# Reshaping a helical minibinder against a Leptospira DUF218 protein

The surface our binder covers is mostly helical. A hydrophobic stretch near the target's C-terminus displays aromatic and aliphatic side chains, with arginines and lysines along one flank and a patch of aromatic and polar residues on the other. The target is a DUF218 domain-containing protein from Leptospira, possibly just one domain of it, and the binder has 93 residues and three helices. Every structure and binding outcome here is computed, and none has been measured.

Target sequence: MHSNVALVLGNKVELNGLPSDRLKARLDRTVYLYQSNLIQKIIVSGGMGKEGFDEARVMKDYLIKQGIDSNHITPDNQGYTTEKSAKNLKVILDSNFKESILIISQYYHLNRAAFLVRKAGFLNVKTSFARYLEFRDFYSIFRETVALPYVMIFN

Starting binder sequence: DIEEILDKLEDMLDDLEDLKKEIKEIKKKKKKKKDDDEDVEKEVKKLEKKMEEDQKEFFPAMMELIEKVAKNSDFKKAMKINLESFLEAIRQS

Computed backbone of the complex, before any changes:
């Protein structure tokens, strides 16, 4: 599977300024795909967390530390919601809707994220989930089960 | 608004996760040092009380959400989709 652009969706940054285990798993998946030449450009999208960290900056710094060329990483620090991240992707890519997009997040989030990125206009959307499982996932599956039909009905 | 309830539930879960980690670290430090510091015990009790208060708020909010969506057929369809995603994630792990 090959996509030109990865959209990596943000998640919690810990009090010590490092990615949470969930966010780290998203970033580690991104590193793997980049090193495998399955993605070429990376957009990291997040907001300002409750602790005051710029999620996109934390994500970019992590990827650079893992050896990814900083010129291939574009931060979006206004991605406070999945919908905003999808809309900002349109702006960042200059409305190039034929661009091949690979969305990277937790498995339970990807159905909603893909819907919103396709709704923004993108024609070639694929997903890749972070390799991370935890007990909190049962809550997250429930949350996304509510959120998915909501965005489909009211958007 | 369902979105506000979902955001509130996510924030509560993040807060509970943070409190749990903080309590664990304080207890780990106390165990290693055999420290009977009264201020450390007060801090642990304060955090445990806050965690209990957050848990009390979480369950009613969750029940409210369940009532709003339980009869919706789109919820059943979305549950099937997301459970299939979960099973795929397990299979590839």
């Amino acid at each position: 599977m090959h996509s030109n652009v990865a959209l990596v969706l943000g998640n919690k940054v810990e009090l010590n300024g490092l990615p949470s285990d969930r966010l780290k798993a998203r970033l580690d998946r991104t590193v793997y795909l980049y090193q495998s030449n399955l993605i070429q450009k990376i957009i990291v999208s997040g907001g300002m967390g409750k602790e005051g960290f710029d999620e996109a900056r934390v994500m970019k710094d992590y990827l650079i530390k893992q050896g990814i060329d900083s010129n291939h990483i574009t931060p979006d620090n206004q991605g406070y919601t999945t919908e905003k991240s999808a809309k900002n992707l349109k702006v960042i890519l200059d409305s190039n809707f034929k661009e091949s997009i690979l969305i990277i997040s937790q498995y339970y989030h990807l159905n909603r994220a893909a819907f919103l990125v396709r709704k923004a206009g993108f024609l070639n959307v694929k997903t890749s989930f972070a390799r991370y499982l935890e007990f909190r996932d049962f809550y997250s599956i429930f949350r996304e089960t509510v959120a998915l039909p909501y965005v489909m009905i009211f958007n | 608004d369902i979105e506000e309830i979902l955001d509130k539930l996510e924030d509560m879960l993040d807060d509970l996760e943070d409190l749990k980690k903080e309590i664990k670290e304080i207890k780990k430090k106390k165990k290693k040092k055999k420290d009977d510091d009264e201020d450390v015990e007060k801090e642990v009790k304060k955090l445990e009380k806050k965690m209990e208060e957050d848990q009390k708020e979480f369950f009613p909010a969750m029940m409210e959400l369940i009532e709003k969506v339980a009869k919706n057929s789109d919820f059943k369809k979305a549950m099937k989709i997301n459970l299939e995603s979960f099973l795929e994630a397990i299979r590839q792990s």

In the starting model, the binder's first helix lays leucines against target Y139 and V146 and points acidic side chains at target R22, R136 and R143. Its second helix covers target F142, and its third runs past target T145, N111 and Y107. Each design is made from, and compared with, the best sequence so far, which I call the parent sequence. Substitutions always refer to the binder.

## Design 1: L9F

L9F is predicted to be a wash. Binder L9, in the first helix, rests on target Y139, and phenylalanine keeps that contact while also reaching target R143. Elsewhere, binder M62 leaves target F142 and binder N82 loses its hydrogen bond to target N111. The larger ring seems to fit without net benefit, so the parent sequence stays.

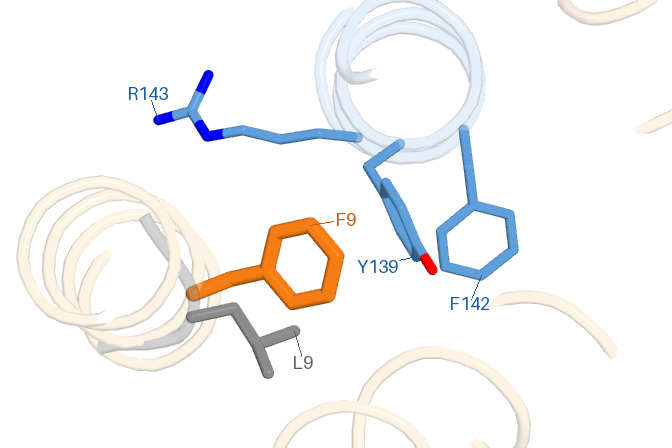
L9F beside target Y139, F142 and R143, with the old side chain gray, the new one orange and target residues blue. These views use one predicted model apiece and draw its polar contacts as dashes; some don't hold up in repeat predictions, and the text doesn't count them.

## Design 2: K21S

K21S is expected to strengthen the complex. Binder K21, farther along the first helix, forms a salt bridge with target E14, which serine only grazes. Binder I2 gains packing on target V146, and binder F75 on target P149, while salt bridges from binder D7 and D15 disappear. These scattered changes do not clearly explain the gain, though the lysine's ion pair looks dispensable. K21S joins the parent sequence.

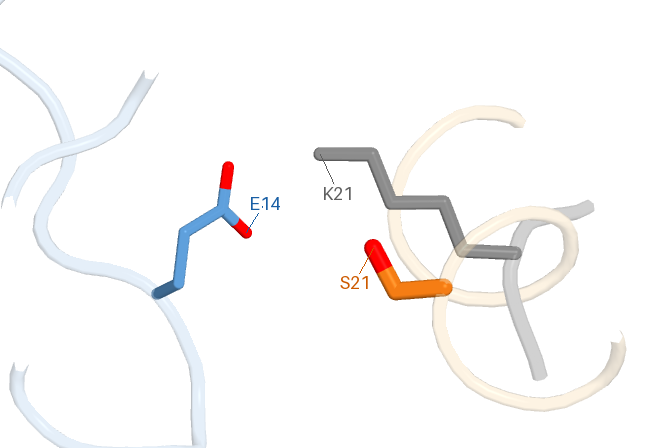
K21S and target E14.

## Design 3: S85N

The binder bearing S85N is predicted to hold the target less well than the parent sequence does. Binder S85, in the third helix, packs against target Y107 and hydrogen-bonds to target N111. Asparagine keeps the hydrogen bond but loses the packing, and binder A78 comes away from target L148. I suspect the bulkier amide keeps this helix from seating as closely. We keep serine.

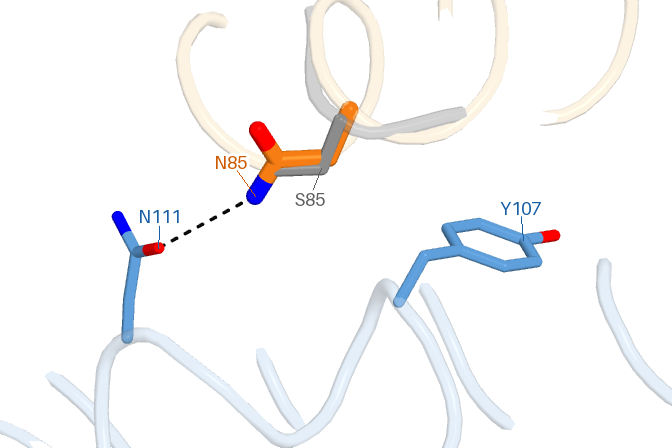
S85N with target Y107 and N111.

## Design 4: L6K, E10L, F75L

For L6K, E10L and F75L together, the prediction is a severe impairment. No reliable pose emerges, so we can only read the parent's contacts. In the first helix, binder L6 nestles among target Y139, R143 and V146, and binder E10 pairs with that arginine. Binder F75, in the third helix, covers target V146 and P149. The substitutions put a positive charge near an arginine, remove its acidic partner and shrink a hydrophobic contact. Any of these could be responsible, and none is kept.

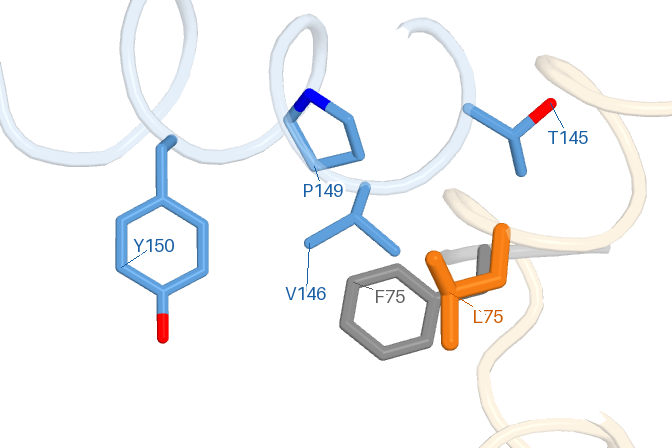
F75L, with the variant laid onto the earlier design's pose, near target T145, V146, P149 and Y150.

## Design 5: L6V, S93N

L6V with S93N is expected to weaken the complex greatly. The model cannot place this binder with confidence. Binder S93, the terminal residue, only brushes target L133, whereas L6 is well embedded in the interface. Valine is shorter and less comfortable in a helix, and may fail to span the space between target Y139 and V146. That makes L6V the likelier cause, although it is not isolated. Both are dropped.

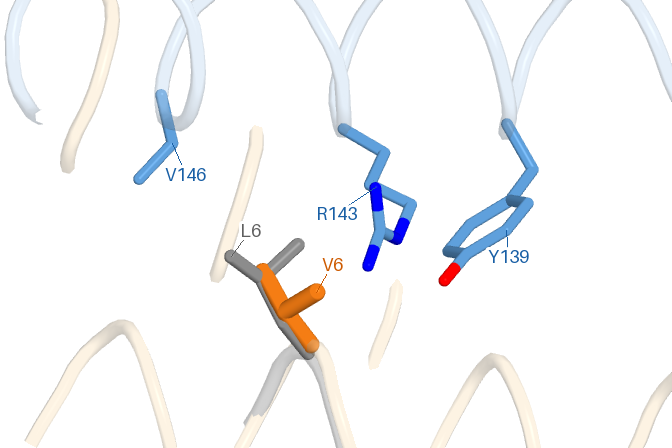
L6V among target Y139, R143 and V146.

## Design 6: M62Y, I66V, S85F

A binder carrying M62Y, I66V and S85F is predicted to bind far less well than the parent sequence. Its placement is uncertain. In the parent's second helix, M62 lies on target F138 and F142, and I66 also touches F142, so valine could thin that packing. Phenylalanine at binder position 85 cannot make serine's hydrogen bond and may crowd target Y107 and N111. The effects cannot be separated, and the parent sequence stands.

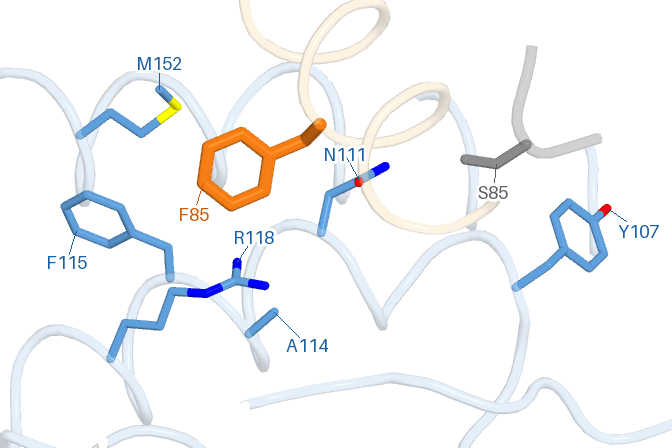
S85F, with the variant laid onto the earlier design's pose, near target Y107, N111, F115 and R118.

## Design 7: F86S, E88I

F86S with E88I amounts to no real change in predicted binding. Both lie in the third helix. Serine still touches target Y107 and I141, as binder F86 does, while isoleucine gives up the contact of binder E88 with target F129. The pose shifts, with binder I2 moving from target V146 to Y150 and binder L6 also leaving V146. The ring at position 86 appears inessential, though the shift complicates the comparison. Neither substitution is retained.

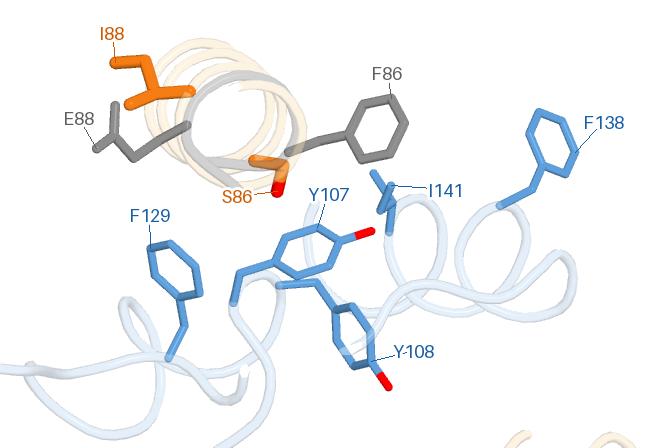
F86S and E88I with target Y107, Y108, F129, F138 and I141.

## Design 8: E3F, M62Y

E3F with M62Y should tighten the complex, according to the prediction. Binder E3, at the start of the first helix, has no stable partner, whereas phenylalanine packs on target V146 and Y150, a nonpolar surface better suited to a ring than to a carboxylate. Binder Y62 keeps methionine's contact with target F142 and adds a hydrogen bond to the backbone of target F138. Either could supply the gain, and M62Y is evidently tolerable without its partners from design 6. Both enter the parent sequence.

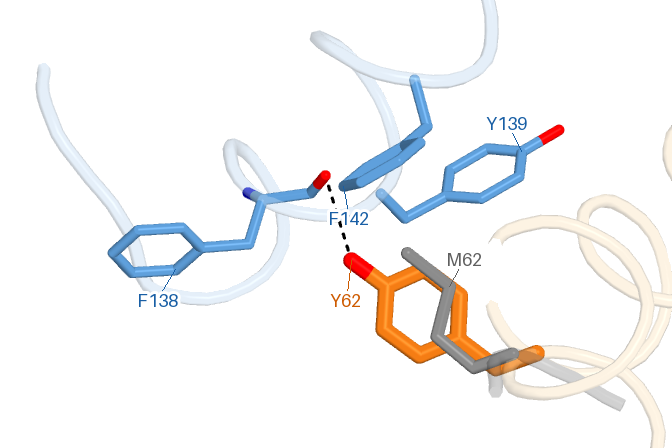
M62Y with target F138, Y139 and F142.

## Design 9: L6V, Q55K

With L6V and Q55K, the binder's predicted grip is far weaker than that of the parent sequence. No dependable pose is found. Binder Q55, in the second helix, makes no lasting target contact, while L6 still sits against target Y139, R143 and V146. A second large loss with a different partner strengthens the case against valine, though lysine's added charge could contribute. The parent sequence is unchanged.

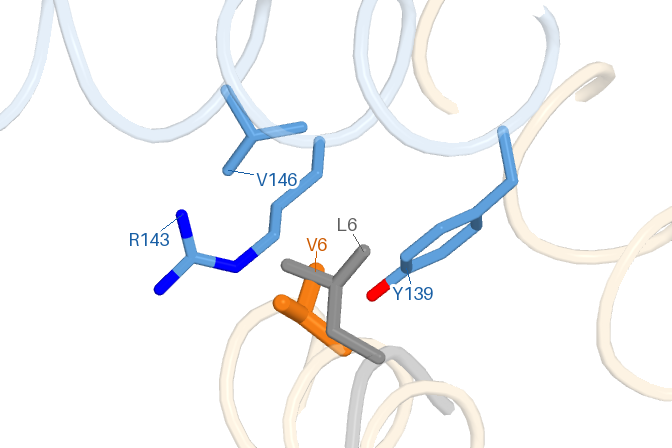
L6V beside target Y139, R143 and V146.

## Design 10: I2M, E17Q, L65R

The forecast for I2M, E17Q and L65R is a major impairment. The complex has no well-defined pose. In the parent, binder I2 touches target V146, L65 packs on target Y139 and F142, and E17 forms salt bridges with target K12, R22 and R136. Glutamine removes the charge facing that basic cluster, and arginine brings charge into an aromatic contact. Both look costly, but I cannot apportion the loss. All three are discarded.

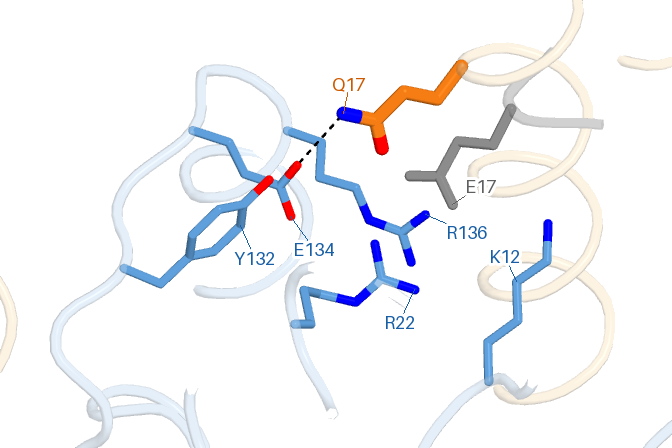
E17Q with target K12, R22, Y132, E134 and R136.

## Design 11: E17M

E17M alone is expected to weaken the complex sharply. The binder again lacks a credible pose, and this time one substitution accounts for it. Methionine has roughly the reach of glutamate but cannot pair with target K12, R22 or R136. I infer that the carboxylate anchors the first helix, and that its attraction to the basic cluster outweighs repulsion from nearby target E134. Binder E17 stays.

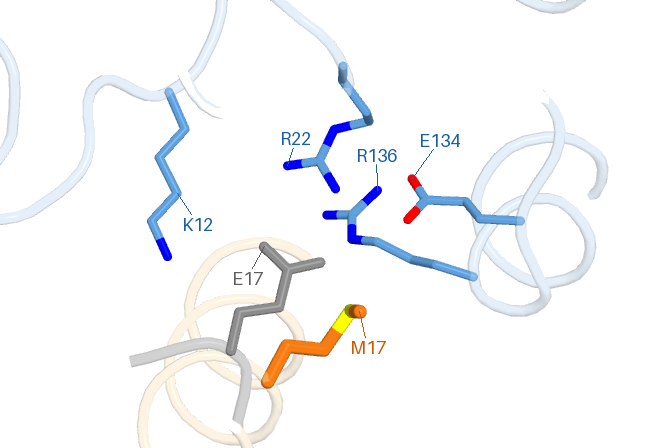
E17M facing target K12, R22, E134 and R136.

## Design 12: E17D, N82Q

The binder bearing E17D and N82Q is modelled as binding much less well than the parent sequence. Aspartate keeps the salt bridges to target R22 and R136 but loses target K12, presumably for lack of reach. In the third helix, binder N82 hydrogen-bonds to target T145 and the backbone of E144; the longer glutamine bonds instead to target N111 and the backbone of Y108. Binder L6 also loses contact with target R143. Either change in length might unsettle the fit, and neither is kept.

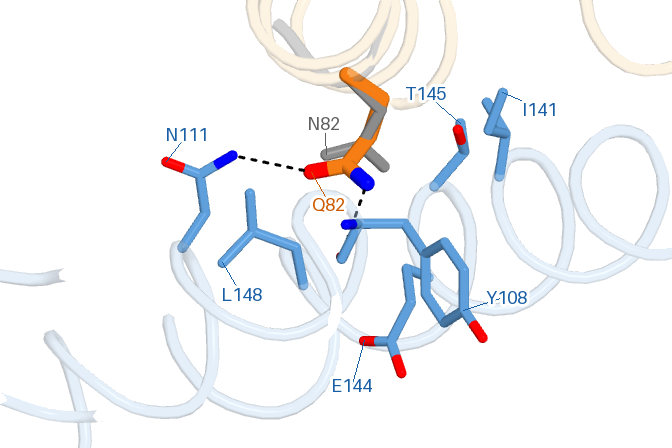
N82Q among target Y108, N111, I141, E144, T145 and L148.

## Design 13: L6V, S85A, A89V

L6V, S85A and A89V together bring a steep fall in predicted binding. There is no trustworthy pose to inspect. Alanine removes the hydrogen bond from binder S85 to target N111, and valine adds bulk where binder A89 meets target Y107 and F129. L6V has now accompanied a large loss with three different sets of partners, so it remains my chief suspect. We keep the parent sequence.

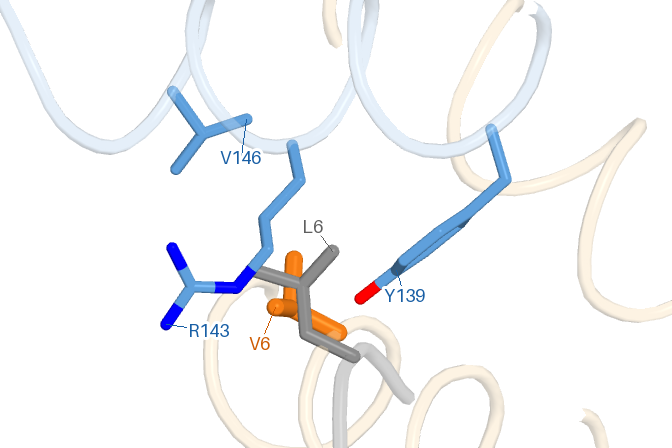
L6V against target Y139, R143 and V146.

## Design 14: I5A, F86L

I5A with F86L is expected to reinforce the complex. Neither isoleucine nor alanine at binder position 5 holds a target contact, and leucine at 86 packs on target Y107 and I141 as phenylalanine does. The differences lie elsewhere: binder F3 gains target A147, L6 gains target F142, and D7 recovers its salt bridge with target R143, while binder F75 and M79 lose some packing. The smaller side chains may let the helices settle differently, but neither can be credited alone. Both are carried forward.

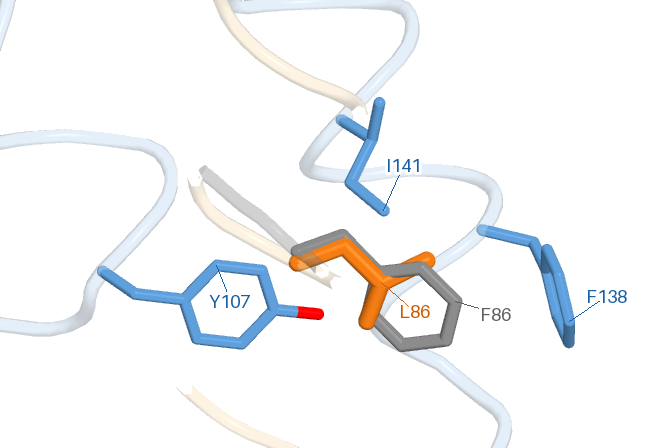
F86L with target Y107, F138 and I141.

## Design 15: E10D, S85A, E88Q

The binder with E10D, S85A and E88Q is predicted to hold the target better than the parent sequence does. Aspartate at 10 keeps the salt bridges to target R136 and R143, adds a hydrogen bond to target Y139 and packs against R143, suggesting that a shorter acid fits well here. Binder A85 and Q88 only skim target Y107 and F129, respectively. Hydrogen bonds to target N111 disappear, as does the one from binder Y62 to target F138, so these seem dispensable. The contacts point toward E10D without isolating it, and all three substitutions are kept.

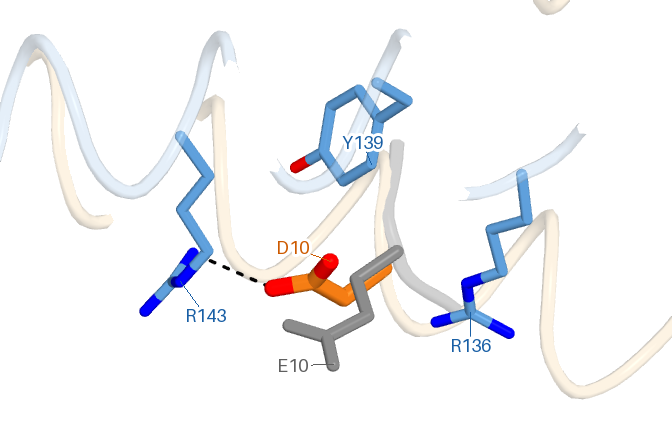
E10D with target R136, Y139 and R143.

## What the predictions favor

Design 15 is the best overall, with a confidently modelled interface and far better predicted binding than the starting binder. It carries E3F, I5A, E10D, K21S, M62Y, S85A, F86L and E88Q.

Final binder sequence: DIFEALDKLDDMLDDLEDLKSEIKEIKKKKKKKKDDDEDVEKEVKKLEKKMEEDQKEFFPAYMELIEKVAKNSDFKKAMKINLEALLQAIRQS

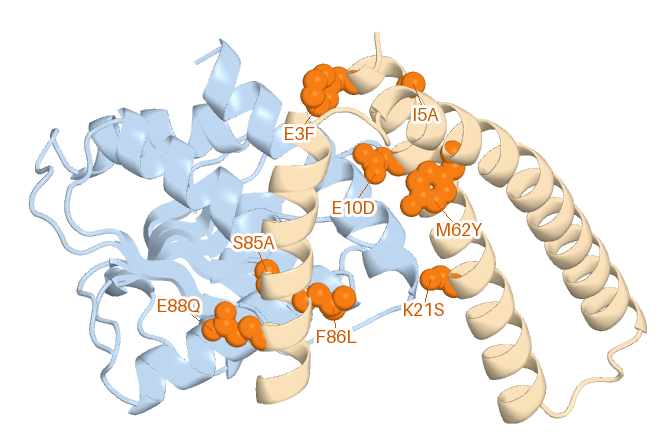
The final complex, with the target pale blue, the binder pale orange and side chains that differ from the start as orange spheres.

The predictions favor hydrophobic cover over target Y139, F142, V146 and Y150, supplied by binder F3, L6, Y62, L65 and F75. Leucine is the safe choice at position 6, since every design replacing it fares far worse, albeit always with other substitutions.

The target's basic flank calls for acids. Glutamate at binder position 17, facing target K12, R22 and R136, has the clearest support, while either aspartate or glutamate at 10 serves target R136 and R143, with aspartate in the best design.

Along the binder's third helix, the models favor retaining N82 against target T145, with a small residue at 85 and leucine sufficient at 86. They argue against neutralizing position 17, enlarging position 85, or shortening or charging position 6.